Fitting a minibinder to an ArsR family regulator

A tryptophan sits in the middle of the site, among the leucines and other nonpolar side chains of the target's helices, with charged residues nearby. The target is a transcriptional regulator of the ArsR family, and the binder is a three-helix minibinder of 85 residues.

Target sequence: MRRSASAAPLFAALGDEVRLRLVARLCREGPLSITHLTAGSHVSRQAVTKHLRVMEQAGLMRSTRRGRESHWQLDPHRLDHARRYLDQISSQWDDALARLRRFVED

Starting design: GLARLRARLEKASKVLVSDPDLSPETEAFMKSMAKSQIDRLLDALAASGDVPDTDEEQQEFLKVFVVMLKEGFDKTKSVLKLSNQ

Every structure and binding effect here comes from calculation, with none measured in a laboratory. Each candidate makes one substitution in the binder and is compared with the working design, the best so far.

The binder's A12, in helix 1, rests against the target's F103. What follows from A to S at position 12?

Prediction: The candidate ranks far worse. No reliable bound arrangement emerges, perhaps because a hydroxyl is poorly suited to a nonpolar contact with an aromatic ring.

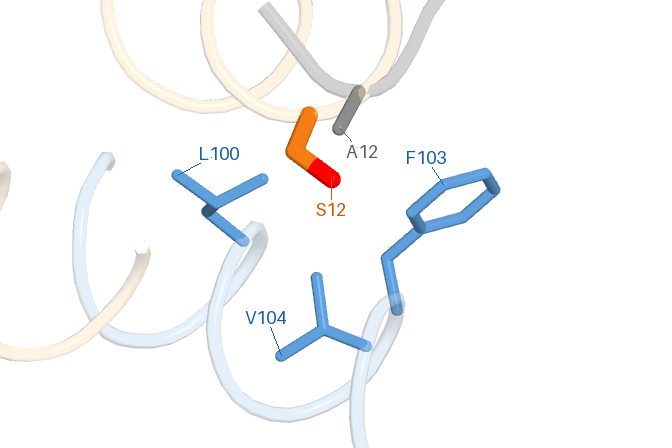
A to S at position 12, overlaid on the earlier pose near the target's F103, with the old side chain gray, the new one orange and target residues blue. Each close-up shows one of several predicted models, with close polar atoms joined by dashes; the description keeps to bonds found in a majority of the models.

In the same helix, L16 packs against the target's W93 and A96, and its backbone hydrogen-bonds to R99. What does L to Q at position 16 do?

Prediction: Predicted binding is greatly reduced. The binder again finds no convincing placement. Glutamine keeps the backbone groups, so the likely cost is putting a polar amide on a nonpolar patch.

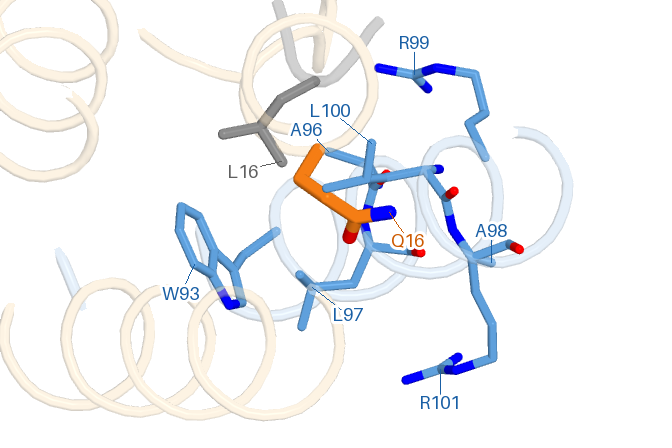
L to Q at position 16, overlaid on the earlier pose by the target's W93, A96 and R99.

The binder's Q37, in helix 2, touches and hydrogen-bonds to the target's E17. How does Q to H at position 37 fare?

Prediction: It ranks far worse. Histidine holds no lasting contact, and the binder's S23 and E25 lose the target's Y85. The binder seems to shift, though the contacts do not explain so large a drop.

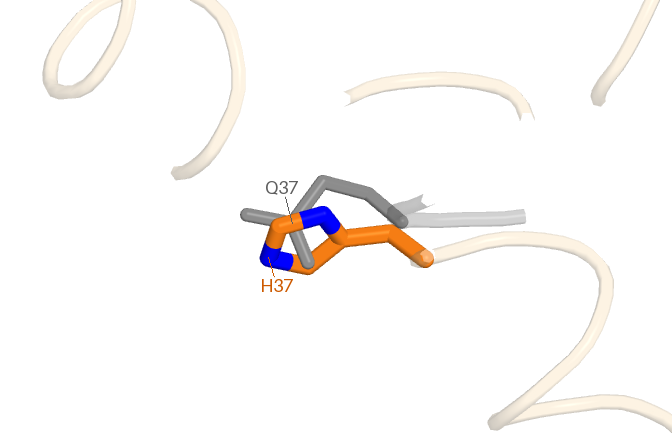
Q to H at position 37, with the old binder overlaid on the new pose and no target residue near enough to draw.

Near the end of helix 3, L82 lies against the target's A24 and C27. What comes of L to A at position 82?

Prediction: The substitution is predicted to impair binding severely. No dependable pose is found. A lone methyl group probably cannot cover the surface that leucine does.

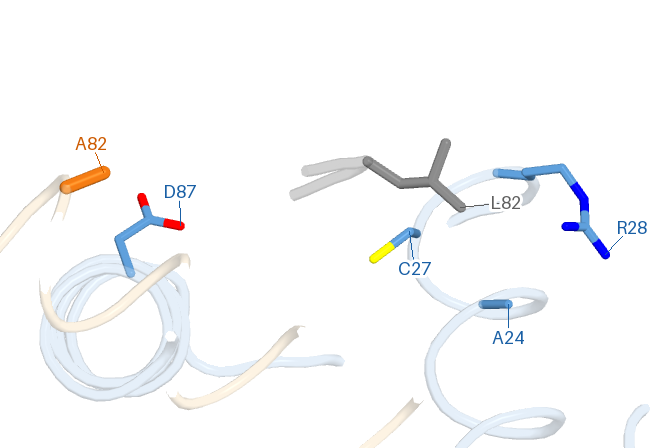
L to A at position 82, overlaid on the earlier pose beside the target's A24 and C27.

Also in helix 3, V66 meets the target's L100, R101 and V104. What about V to I at position 66?

Prediction: This candidate ranks better and becomes the working design. Isoleucine keeps the same partners, while the binder's Q59 gains packing on the target's V104, and T26 on I89. The extra carbon plausibly fills the space more fully while preserving valine's branched shape.

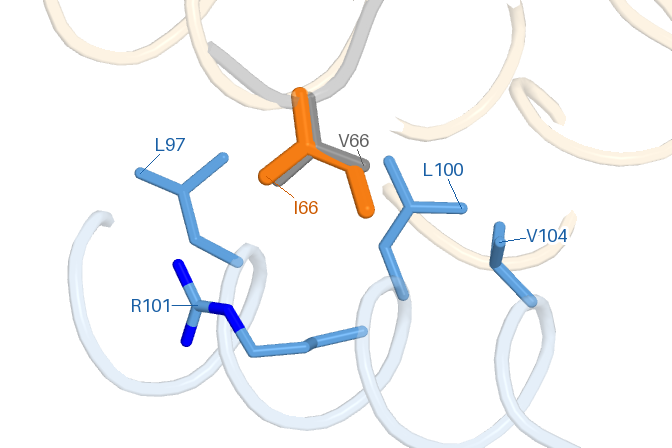
V to I at position 66, with the target's L100, R101 and V104.

With I66 in place, the binder's Q37 still bonds to the target's E17. What is the effect of Q to E at position 37?

Prediction: Predicted binding is essentially unchanged, and glutamine stays. Glutamate makes no steady contact, as might be expected near another acid, but the binder's E25 gains a hydrogen bond to the backbone of the target's A7. The glutamine's bond appears dispensable, at least here.

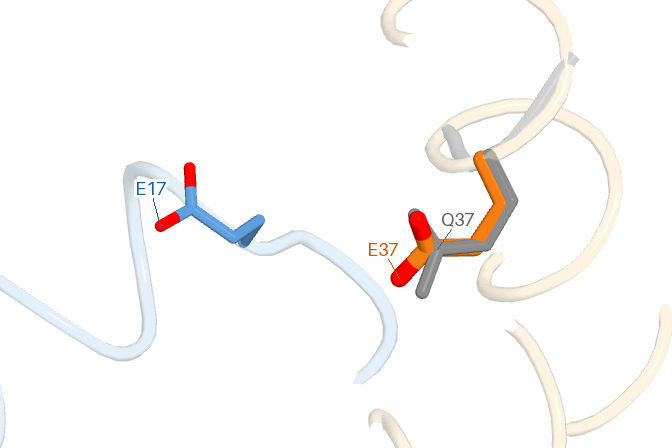
Q to E at position 37, with the target's E17.

The neighboring S36 hydrogen-bonds to the backbone of the target's E17. Where does S to K at position 36 lead?

Prediction: The candidate ranks worse. Lysine touches the target's G15 and bonds to its backbone instead, and contacts shift along helix 2. A long side chain may be unable to reproduce serine's close approach to E17.

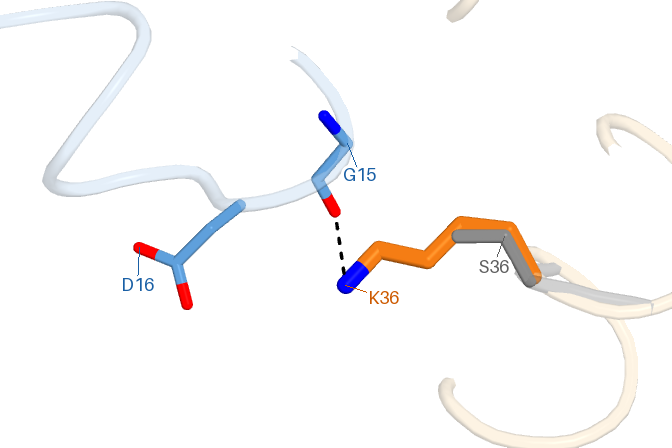
S to K at position 36, with the old binder overlaid on the new pose by the target's G15 and D16.

In helix 3, F73 packs against the target's I89, S90 and W93. What happens with F to S at position 73?

Prediction: It ranks about the same, so phenylalanine is kept. Serine touches only W93, while the binder's loop, residues 21 to 23, gains contacts with the target's Q92. These may offset the lost packing.

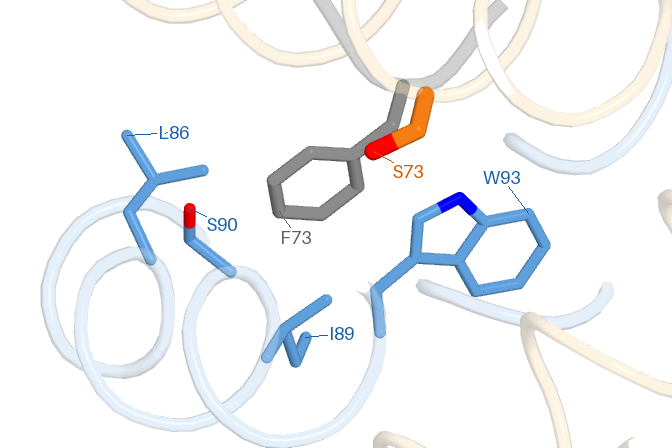
F to S at position 73, with the target's I89, S90 and W93.

At the tip of that helix, N84 leans on the target's R83. How does N to D at position 84 compare?

Prediction: Predicted binding is about level, and asparagine remains. Aspartate forms a salt bridge with R83 but also lies near the target's D80, so attraction and repulsion may cancel.

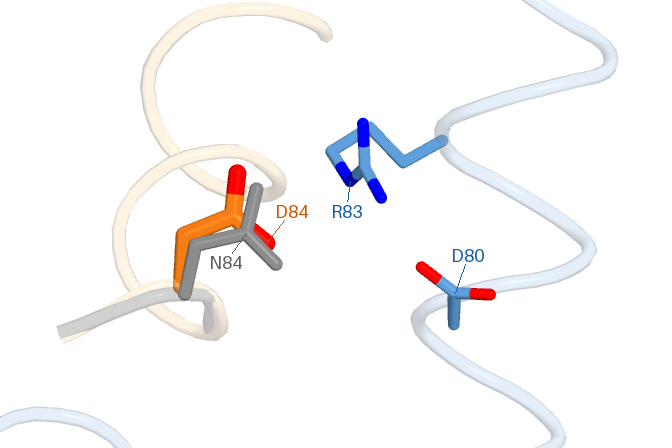
N to D at position 84, with the target's D80 and R83.

Back in helix 2, S36 has its bond to the backbone of the target's E17. What does S to G at position 36 bring?

Prediction: Predicted binding is reduced. Glycine has no steady contact, and the binder's A28, F29 and M33 each lose some packing. Lysine and glycine both forfeit the E17 bond, which suggests that it matters. Glycine may also loosen the helix.

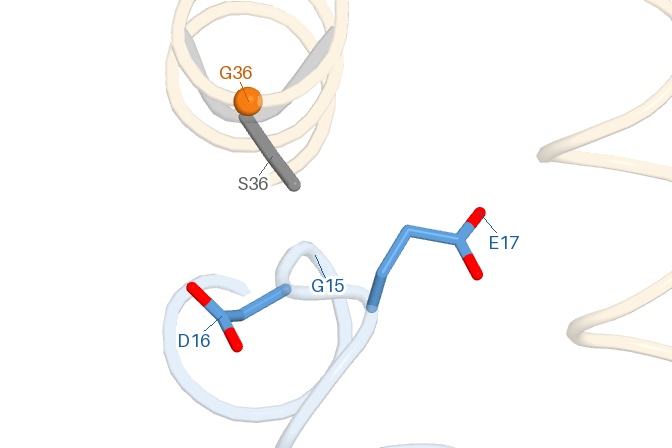
S to G at position 36, with the target's G15, D16 and E17.

Next door, Q37 offers its amide to the target's E17. How does Q to M at position 37 rank?

Prediction: It ranks worse. Methionine settles on no partner, and the binder's S32 loses the target's G15. Since glutamate also lets go of E17 at no clear cost, the disturbance along helix 2 may be the larger problem.

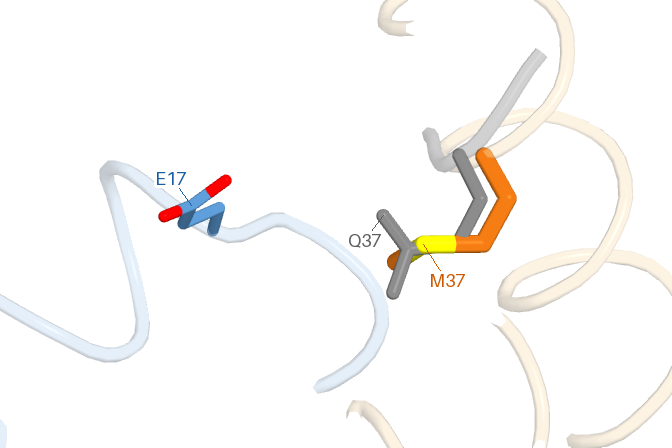
Q to M at position 37, with the target's E17.

The binder's V79, in helix 3, nestles against the target's L20, V23 and A24. What results from V to M at position 79?

Prediction: Predicted binding falls sharply. Methionine retains only L20, and the binder's Q37 parts from the target's E17. The longer chain probably does not fit where valine sits.

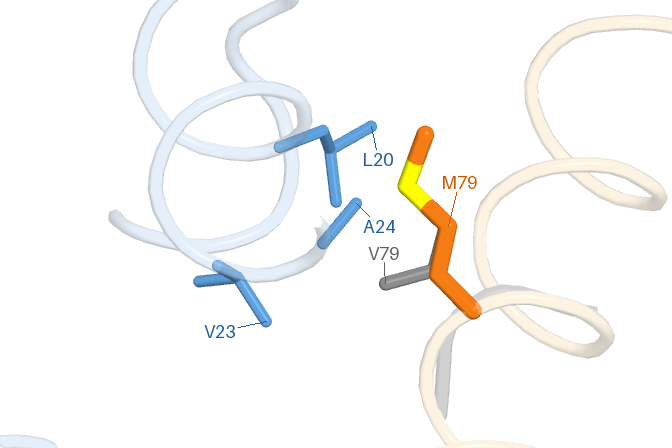
V to M at position 79, with the target's L20, V23 and A24.

One turn earlier, T76 touches the target's L20 and L86. What should we expect from T to R at position 76?

Prediction: The substitution is predicted to impair binding. Arginine keeps L20, forms a salt bridge with the target's E17 and bonds to the backbones of L14 and G15. Yet it gives up L86, and the binder's S32 loses its own bond to G15. The new bonds may not repay crowding a large charged group into a largely nonpolar spot.

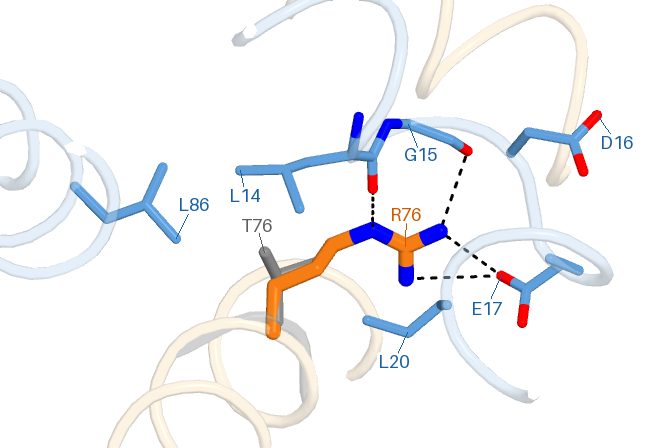
T to R at position 76, with the target's L14, G15, E17, L20 and L86.

In helix 2, S32 lies against the target's A12 and G15 and hydrogen-bonds to both backbones. What does S to A at position 32 change?

Prediction: The candidate ranks worse. Alanine only grazes the target's F11 and A12, and nearby packing thins. The hydroxyl probably pins this helix to the target's backbone.

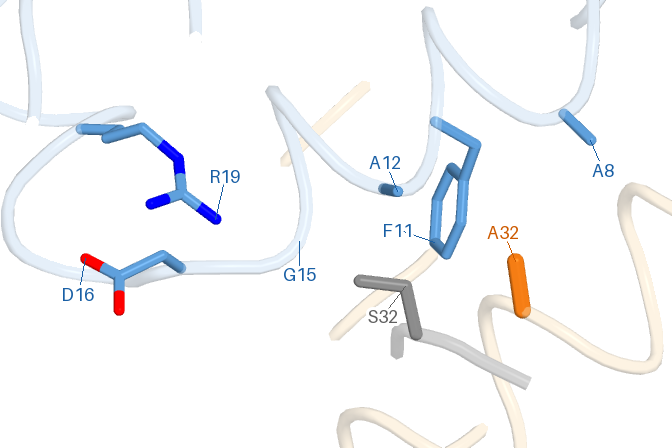
S to A at position 32, with the target's F11, A12 and G15.

Consider again V79, set against the target's L20, V23 and A24. How does V to L at position 79 turn out?

Prediction: It ranks far worse. Leucine, like methionine, keeps only L20, and the binder's L82 comes away from the target's A24 and C27. Both variants suggest that extra length here props the helix off the surface.

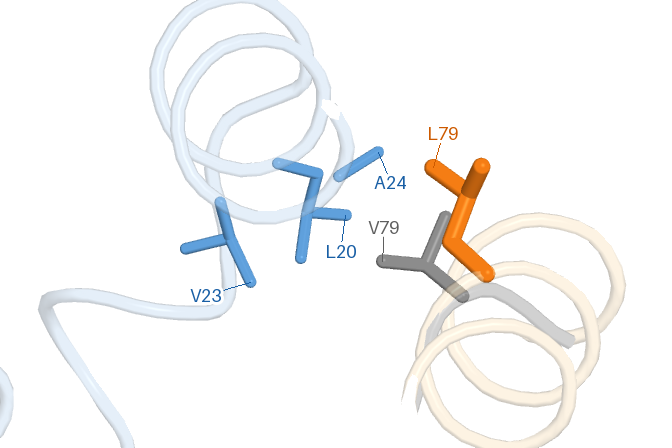
V to L at position 79, with the target's L20, V23 and A24.

The working design has Q37 touching and bonded to the target's E17. What follows from Q to R at position 37?

Prediction: Predicted binding is improved, and the substitution is kept. Arginine forms a salt bridge with E17 and bonds to the backbone of the target's G15. The binder's loop also trades its bond to the target's Y85 for contacts with Q88 and Q92. Of the replacements tried here, only arginine holds on to E17, probably through its reach and full positive charge.

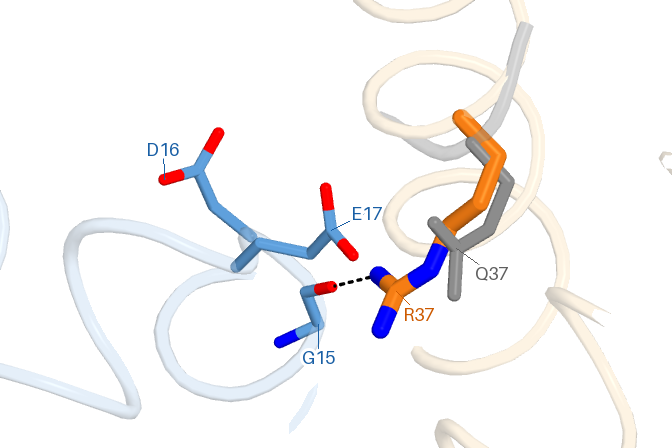
Q to R at position 37, with the target's G15, D16 and E17.

The best design overall carries V to I at position 66 and Q to R at position 37. It ranks better than the start, and its interface is predicted with confidence.

Final design: GLARLRARLEKASKVLVSDPDLSPETEAFMKSMAKSRIDRLLDALAASGDVPDTDEEQQEFLKVFIVMLKEGFDKTKSVLKLSNQ

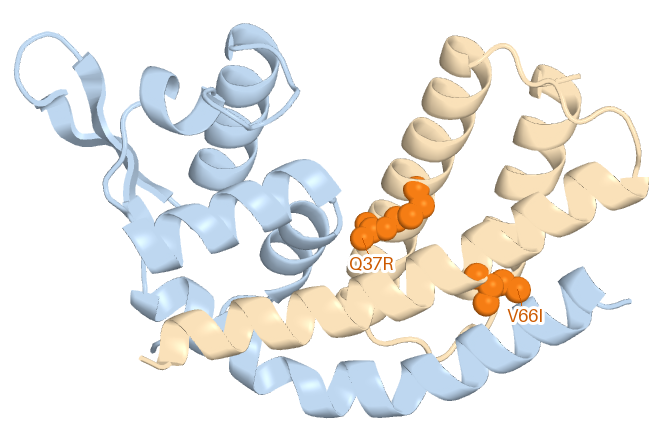
The final complex, with the target pale blue, the binder pale orange and the side chains that differ from the start as orange spheres.

What does this target want from a binder? The predictions favor nonpolar side chains of well-matched size: alanine at 12 against the target's F103, leucine at 16 by A96, isoleucine at 66 against L100 and V104, compact valine at 79 against L20, V23 and A24, and leucine at 82 on C27. The binder's F29, M30 and M33 cover the target's W93, though they go untested. Around the target's G15 and E17, the predictions favor serines at 32 and 36 for backbone hydrogen bonds, and arginine at 37 for a salt bridge. Positions 73 and 84 tolerate the substitutions tried.

They disfavor polar groups at 12 and 16, a longer chain at 79, a shorter one at 82, loss of either serine, and histidine or methionine at 37. A salt bridge alone is no guarantee: pairing with the target's E17 is predicted to help from position 37, whereas arginine at 76 makes the same pairing and ranks worse.